# Fitting an antibody to holo-[acyl-carrier-protein] synthase

This site on bacterial holo-[acyl-carrier-protein] synthase mixes oily side chains with acids and bases across helices and loops. An antibody must cover the nonpolar parts while giving nearby charges suitable partners. All structures and binding effects here are computed, with none measured.

Target: MAIYGVGIDLIRVERIRELFNKSPEKAMKRLFTGQECDYCLKKRDPAPCFAMRFSAKEAFAKALGTGIGKDVGWKDVEVVPDNLGKPEIRLSKKLREYCLQHGIISWHLSLTDDGEYGAALVVLEKREEKD

Starting antibody: VH: EVQLVESGGGLVKPGGSLKLSCAASGFTFSESDMSWVRQTPEKRLEWVAMIYSGDGSTYYPDSVKGRFTISRDNAKNTLYLQMSSLRSEDTAMYYCARQGYFQPFDYWGQGTLVTVSA VL: DIQMTQSPASQSASLGESVTITCLASQTIRSILAWYQQKPGKSPQLLIYAADNLDDGVPSRFSGSGSGTKFSFKISSLQAEDFVSYYCQQTFNAPFTFGGGTKLEIK

Predicted starting complex, target first:
């Protein structure tokens, strides 16, 4: 097993509150999937939830080495809870195919927040050898 | 325990001014968005001002924009509403409430009555 | 501006019955709708947030549902203390608008 890349991102939750206070509909449309919005908006205070999703997208792009832009869009990286509520990354078809073409076979996510800050860690694994 | 206590209401003539205060306790005031909400004699609820906890940006509906100013003093845990050019339509019970965008108004004060009458 | 149309404006019912109050938003507010109870002489109190989440300490006979533009609030097995006023509110976009209210009266 080999590591393709690692990305970490730290964000002030206040940055997300500022974006929403200025233009909530534009911010949601540009930055988050419908499922991410639906999940976070069920929280009594959605801002930490959105901050961690924002940070996960940034961390993924850093792990890939590209940054957010034409090749990796904000909605190409989606954070979804699994059956136990653990956050996982789901990729768009386009980004998943890009990752597989570059030998990236697994992506791992860890999130944390303390209400004031959110943070995300992404680890990308690559295939060493094929039988 | 969260508490919000409004004061400064009273009787004022049309065109007059009044400043309301709201003393907050039981939560981190400096990190909370705060609003003023009024209830008319007809029992209709109307949001009238919000102040953002971050950069202090303020928001108002068109009915009060230019006449009302929300402000806060985080050192004193106090929210203010400066009202000017008051009209009879501004007669209402004024509540201080916690929360802004995407959040419920989860705590309300008991209100302070403002009566605008010639 | 997002207008909230709450109905009915008043409703009579007996103890133990169930009632349903509705709110319609003039455009989507996703799930960002709250329900408040207001007893005479008191300020509003939060019952439900995000359309269907009961706030802490709210009895389970209260429930909410809906998303988008259509929302419902239900009280099952009415108690004497429930015969008061109820309001919906959206906080999705400013101005944060309320429904016109519903006064619940005992028969």
């Amino acid at each position: 097993m080999a590591i393709y890349g690692v990305g970490i991102d730290l964000i002030r939750v206040e940055r997300i509150r500022e974006l929403f206070n200025k233009s909530p509909e534009k911010a949601m449309k540009r930055l988050f999937t419908g499922q991410e919005c639906d999940y976070c908006l069920k929280k009594r205070d959605p801002a930490p939830c959105f901050a961690m999703r924002f940070s996960a997208k940034e961390a993924f792009a850093k792990a890939l080495g590209t940054g957010i832009g034409k090749d990796v869009g904000w909605k190409d990286v989606e954070v979804v809870p699994d059956n136990l509520g653990k956050p996982e990354i789901r990729l768009s078809k386009k980004l998943r195919e890009y990752c597989l073409q570059h030998g990236i076979i697994s992506w791992h996510l860890s999130l944390t927040d303390d209400g004031e800050y959110g943070a995300a860690l992404v680890v990308l694994e690559k295939r060493e050898e094929k039988d | 325990e969260v508490q919000l206590v409004e004061s400064g209401g009273g009787l004022v003539k049309p065109g007059g001014s009044l400043k309301l205060s709201c003393a907050a306790s039981g939560f981190t005031f400096s990190e909370s968005d705060m609003s003023w909400v009024r209830q008319t004699p007809e029992k209709r609820l109307e949001w009238v001002a919000m102040i953002y906890s971050g950069d202090g940006s303020t928001y108002y509906p068109d009915s009060v924009k230019g006449r009302f100013t929300i402000s806060r003093d985080n050192a004193k845990n106090t929210l203010y509403l400066q009202m000017s050019s008051l009209r009879s339509e501004d007669t209402a019970m004024y509540y201080c409430a916690r929360q802004g965008y995407f959040q419920p108004f989860d705590y309300w004060g008991q209100g302070t009555l403002v009566t605008v009458s010639a | 501006d997002i207008q909230m149309t709450q109905s009915p404006a008043s409703q009579s019912a007996s103890l133990g019955e169930s009632v349903t109050i509705t709110c319609l938003a003039s455009q989507t507010i996703r799930s960002i709708l709250a329900w408040y109870q207001q007893k005479p002489g008191k300020s509003p109190q939060l019952l439900i947030y995000a359309a269907d989440n009961l706030d802490d300490g709210v009895p389970s006979r209260f429930s909410g549902s809906g998303s988008g533009t259509k929302f419902s609030f239900k009280i099952s097995s009415l108690q004497a203390e429930d015969f008061v006023s109820y309001y919906c509110q959206q906080t999705f976009n400013a101005p944060f608008t309320f429904g016109g209210g519903t006064k619940l009266e005992i028969k």

Numbering runs sequentially along each chain. Antibody residues are marked heavy or light, and all others belong to the target. Each round is compared with the parent, the best design so far.

## Round 1: heavy P104G, light N93D

Problem: What do a flexible glycine in CDR-H3 and an acid in CDR-L3 do?

Solution: The pair is predicted to be very harmful. In the parent, heavy Pro104 rests against Arg44, and light Asn93 grazes Pro24 and Glu25. The variant cannot be placed reliably, so a loosened loop or repulsion from Glu25 are only guesses.

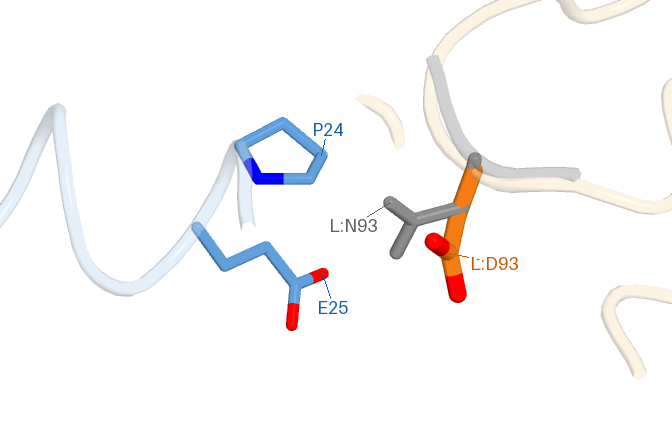
Light N93D is overlaid on the parent's pose near Pro24 and Glu25, with the old side chain gray, the new orange and target residues blue. Only one of the repeated predictions is pictured each time, with dashes for its possible hydrogen bonds; the description keeps to bonds found in a majority of the models.

## Round 2: light Y49D, F92L

Problem: Can aspartate and leucine replace rings in the framework and CDR-L3?

Solution: The prediction is that they are very harmful. Light Tyr49 had lain against Arg44, and light Phe92 against Glu25 and Met28. No dependable pose emerges, though losing two broad packing surfaces could be the cause.

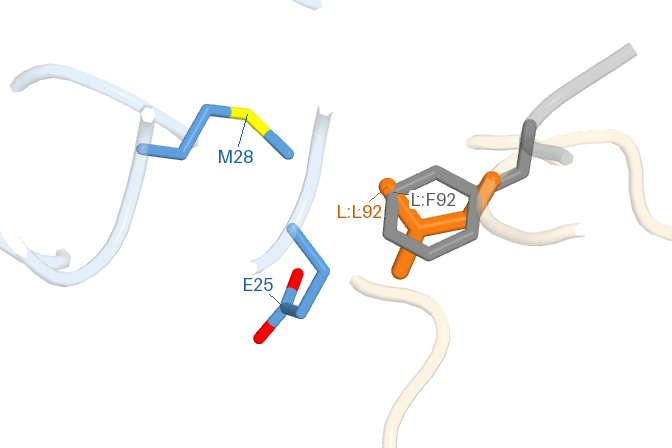
Light F92L is shown with Glu25 and Met28.

## Round 3: heavy Y52F, Y59E, D106E, light Y49V

Problem: What follows from replacing three tyrosines and lengthening a CDR-H3 acid?

Solution: Together they are predicted to be very harmful. Heavy Tyr52 covered Arg17, Glu18 and Asn21 and hydrogen-bonded to the Glu18 backbone; phenylalanine retains only Asn21. Heavy Glu59 leaves Asn21, and light Val49 hardly reaches Arg44. Heavy Glu106 still pairs with Arg44, which suggests that lost packing matters more here.

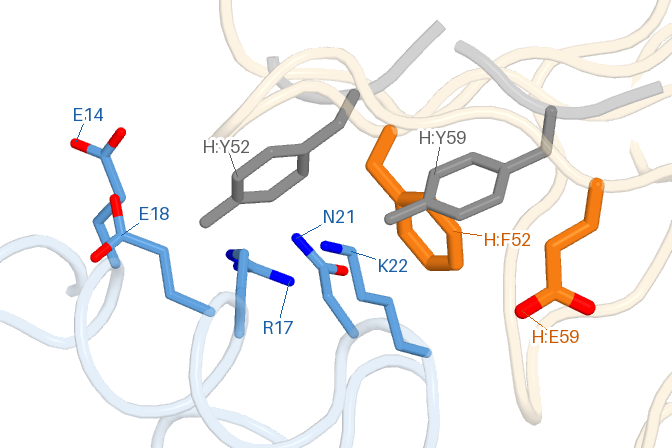
Heavy Y52F and Y59E appear with Arg17, Glu18, Asn21 and Lys22.

## Round 4: heavy Y52R, light Y49D

Problem: Can charges stand in for tyrosines in CDR-H2 and the light framework?

Solution: This combination is predicted to be very harmful, with no trustworthy pose. Heavy Arg52 might repel Arg17, which the tyrosine touched. Light Asp49 could in principle pair with Arg44, but it offers no ring to lie against.

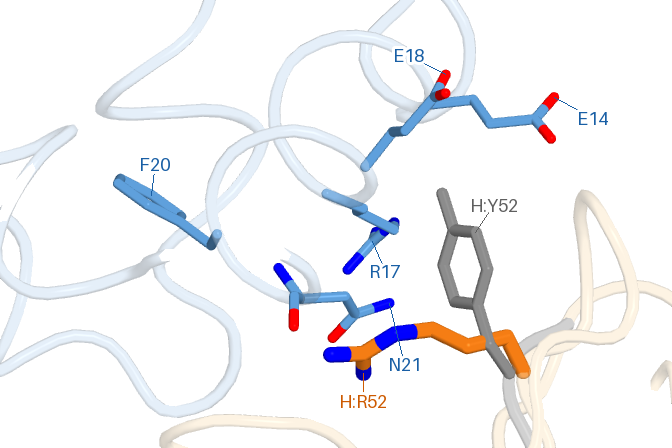
Heavy Y52R is overlaid on the parent's pose near Arg17, Glu18 and Asn21.

## Round 5: heavy Y52P, F102Y, light D52F

Problem: How do a CDR-H2 proline, a CDR-H3 hydroxyl and a CDR-L2 ring fare?

Solution: They are predicted to be harmful. Heavy Pro52 keeps only Asn21. Heavy Tyr102 stays on Phe20, Met28 and Leu41 and hydrogen-bonds to the Pro24 backbone, but loses Pro46. Light Phe52 cannot form aspartate's salt bridge with Lys42, one possible cost among several.

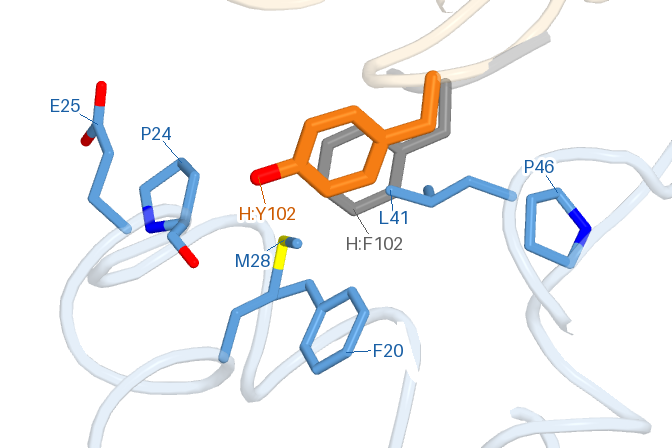
Heavy F102Y sits among Phe20, Pro24, Met28, Leu41 and Pro46.

## Round 6: heavy Y52K, Y101N, F102W

Problem: What about lysine in CDR-H2, with one smaller and one larger residue in CDR-H3?

Solution: The set is expected to be harmful. Heavy Lys52 holds only Asn21. Heavy Asn101 merely brushes the target, where tyrosine pressed on Asn21 and Pro24. Heavy Trp102 reaches nothing new and loses Pro46, so the extra bulk seems to offer little compensation.

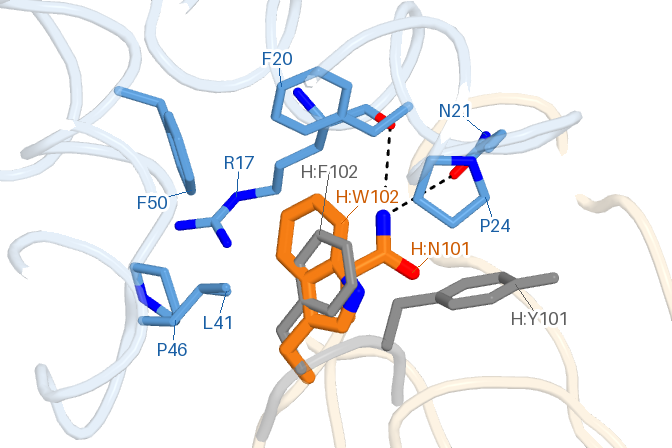
Heavy F102W and Y101N appear with Phe20, Asn21, Pro24, Leu41 and Pro46.

## Round 7: heavy Y59P, light D55A

Problem: Can proline and alanine replace a CDR-H2 ring and a CDR-L2 acid?

Solution: Modelling predicts a harmful effect. Heavy Tyr59 touched Asn21, and light Asp55 formed a salt bridge with Arg44. Neither short, uncharged replacement keeps a steady contact, and either loss could be responsible.

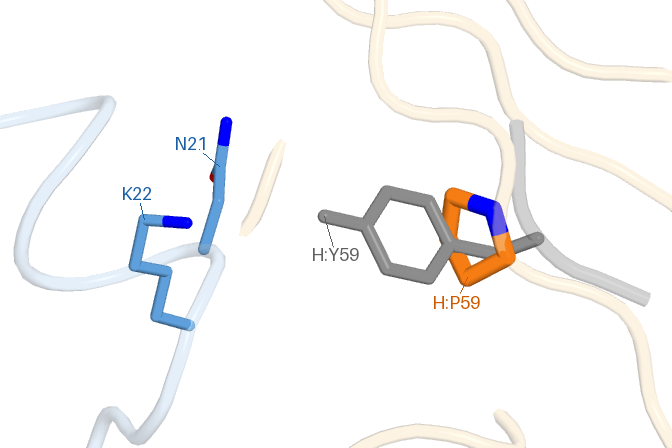
Heavy Y59P is shown beside Asn21 and Lys22.

## Round 8: heavy F102M, Q103E, D106E, light N53E

Problem: How does a CDR-H3 methionine fare alongside three glutamates?

Solution: These mutations are predicted to be very harmful, leaving the pose uncertain. Heavy Gln103 lay against Asp45, which glutamate might repel. The others disturb heavy Phe102's nonpolar packing, heavy Asp106's bridge to Arg44 and light Asn53's hydrogen bond to the Lys42 backbone.

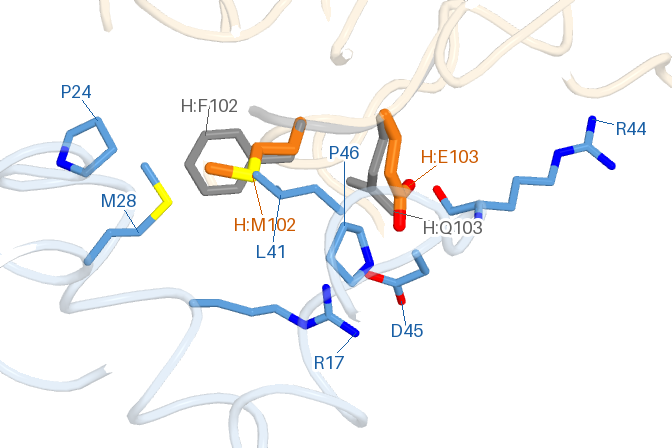
Heavy F102M and Q103E are overlaid on the parent's pose near Met28, Leu41, Arg44 and Asp45.

## Round 9: heavy D33Y, F102L

Problem: What happens when CDR-H1 gains a ring and CDR-H3 loses one?

Solution: The exchange is predicted to be helpful. Heavy Asp33 only skimmed Asn21, whereas tyrosine reaches Glu14 and Arg17 and hydrogen-bonds to Glu14. Heavy Leu102 covers less than phenylalanine but holds Phe20, Met28 and Pro46. The added reach may outweigh the losses, which include light Arg30's bridge to Asp38. Both mutations carry forward.

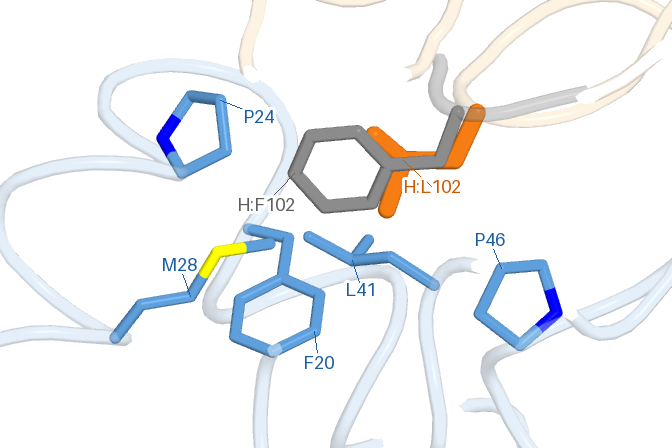
Heavy F102L appears among Phe20, Pro24, Met28, Leu41 and Pro46.

## Round 10: heavy Y101F, light D55E, A94Y

Problem: What comes of removing a CDR-H3 hydroxyl, lengthening a CDR-L2 acid and adding a CDR-L3 ring?

Solution: The trio is predicted to be helpful. Heavy residue 101 leaves Asn21 and settles against Ile16, Arg17, Phe20, Pro46 and Ala47, a largely oily patch that plausibly suits phenylalanine. Light Tyr94, where alanine made no lasting contact, touches Asn21 and Pro24 and hydrogen-bonds to the Asn21 backbone. Light Glu55 preserves the Arg44 bridge. All three join the parent.

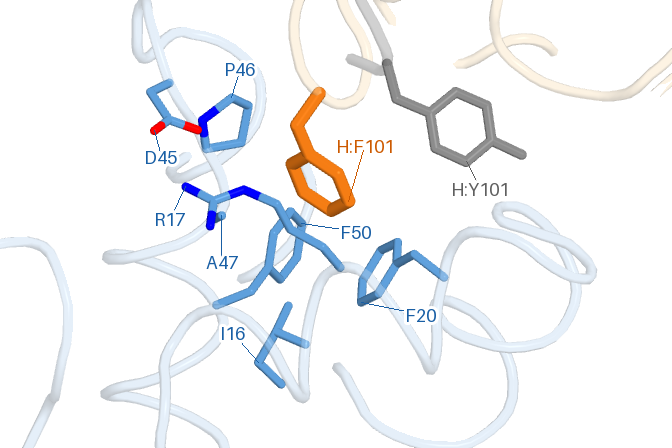
Heavy Y101F is shown with Ile16, Arg17, Phe20, Pro46 and Ala47.

## Round 11: light D52E, Y94T

Problem: Do a longer CDR-L2 acid and a smaller CDR-L3 hydroxyl residue suit the site?

Solution: A harmful result is predicted. Light Glu52 keeps the Lys42 bridge, but light Thr94 loses tyrosine's hold on Asn21 and Pro24. Threonine is probably too short, although the mutations are not separated.

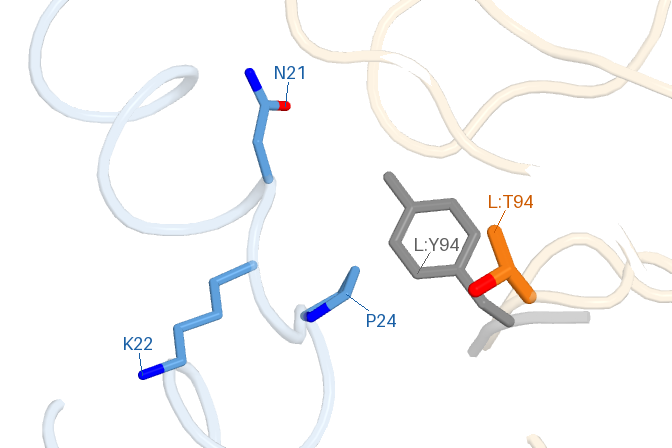
Light Y94T appears near Asn21, Lys22 and Pro24.

## Round 12: heavy Y52I, Y59F, light I29V, I32V

Problem: What follows from making CDR-H2 less polar and trimming CDR-L1?

Solution: The four are predicted to be helpful. Heavy Ile52 gives up tyrosine's contacts with Glu14 and Arg17. Heavy Phe59 stays on Asn21 but loses a backbone hydrogen bond and Lys22. Light Val32 still touches Leu41, and light residue 29 remains off the interface. These contacts do not explain the gain. This design becomes the parent.

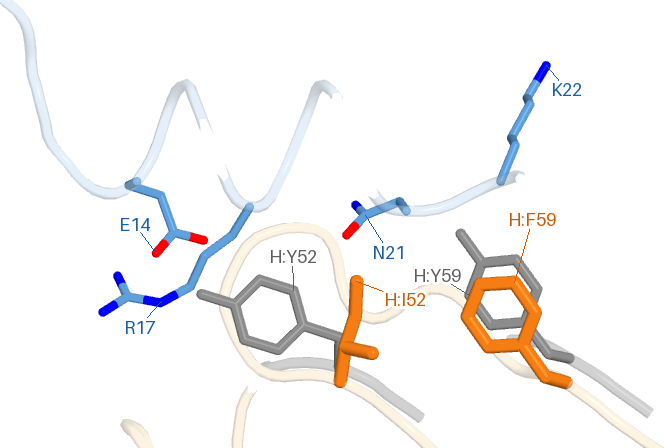
Heavy Y52I and Y59F are shown with Glu14, Arg17, Asn21 and Lys22.

## Round 13: heavy I52L, L102I, light F92D

Problem: Can leucine and isoleucine trade places while CDR-L3 takes an acid?

Solution: The changes are predicted to be very harmful, and no clear pose results. Heavy Ile52 had little contact, but heavy Leu102 lay on Phe20, Pro24 and Pro46, where branching may matter. Light Asp92 replaces the ring on Glu25 and Met28 with a charge that could repel Glu25.

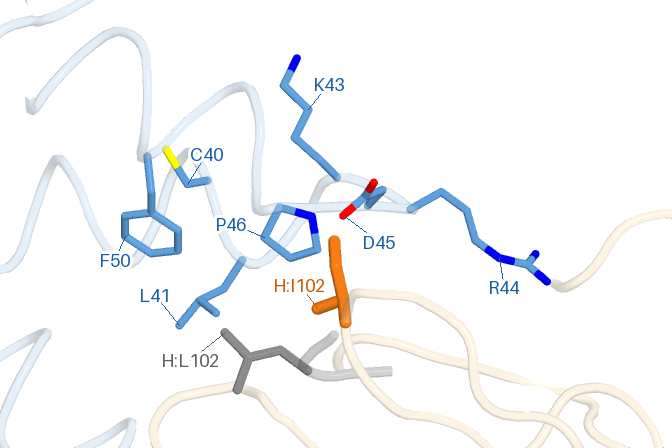
Heavy L102I is overlaid on the parent's pose near Leu41, Pro46 and Phe50.

## Round 14: heavy S53T, light R30K

Problem: Do conservative swaps in CDR-H2 and CDR-L1 matter?

Solution: They are predicted to be harmless, with no real gain, so the parent stays. Heavy Thr53, like serine, only grazes Glu14. Light Lys30 keeps arginine's packing on Cys37 and Leu41 but loses the Asp38 bridge, suggesting that this bridge is dispensable.

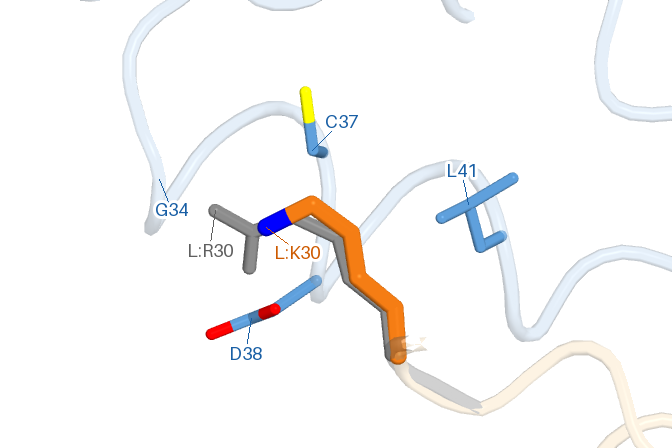
Light R30K appears with Cys37, Asp38 and Leu41.

## Round 15: heavy F101L, light S31R

Problem: What do leucine in CDR-H3 and arginine in CDR-L1 change?

Solution: The predicted effect is neutral, and the parent stays. Heavy Leu101 retains only Arg17 and Phe20. Light Arg31 lies along Leu41 and Lys42, which serine scarcely reached, while light Asp52 loses its Lys42 bridge. Gains and losses may cancel.

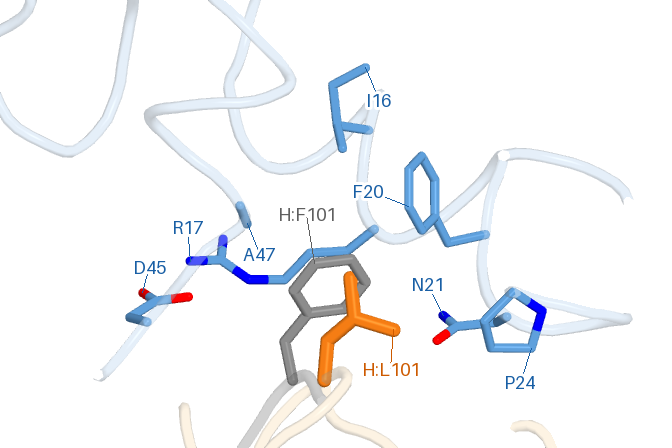
Heavy F101L is shown with Ile16, Arg17, Phe20 and Ala47.

## The final design

The best design comes from round 12, with a confidently modelled interface and far better predicted binding than the start. It carries heavy D33Y, Y52I, Y59F, Y101F and F102L, and light I29V, I32V, D55E and A94Y.

Final antibody: VH: EVQLVESGGGLVKPGGSLKLSCAASGFTFSESYMSWVRQTPEKRLEWVAMIISGDGSTFYPDSVKGRFTISRDNAKNTLYLQMSSLRSEDTAMYYCARQGFLQPFDYWGQGTLVTVSA VL: DIQMTQSPASQSASLGESVTITCLASQTVRSVLAWYQQKPGKSPQLLIYAADNLEDGVPSRFSGSGSGTKFSFKISSLQAEDFVSYYCQQTFNYPFTFGGGTKLEIK

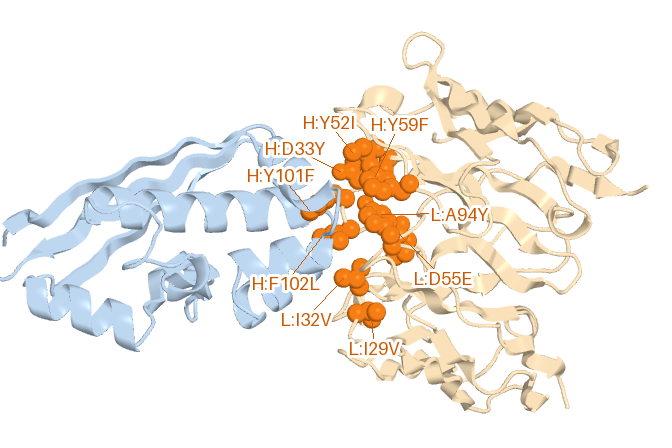
The final complex shows the target in pale blue, the antibody in pale orange and the mutated side chains as orange spheres.

## What this target wants

Because mutations came in groups, preferences at single positions are inferences. The predictions favor nonpolar residues around Phe20: phenylalanine or leucine at heavy 101 and leucine at heavy 102. They also favor rings at heavy 33, heavy 59 against Asn21, light 92 against Met28 and light 94 against Asn21 and Pro24.

At the basic patch, they favor acids at heavy 106 and light 55 for Arg44, with light Tyr49 alongside. Light Asp52 pairs with Lys42, although that bridge can be traded for other contacts.

They disfavor combinations that strip the rings from light 49, 92 or 94, put a positive charge at heavy 52, or place acids near Glu25 or Asp45.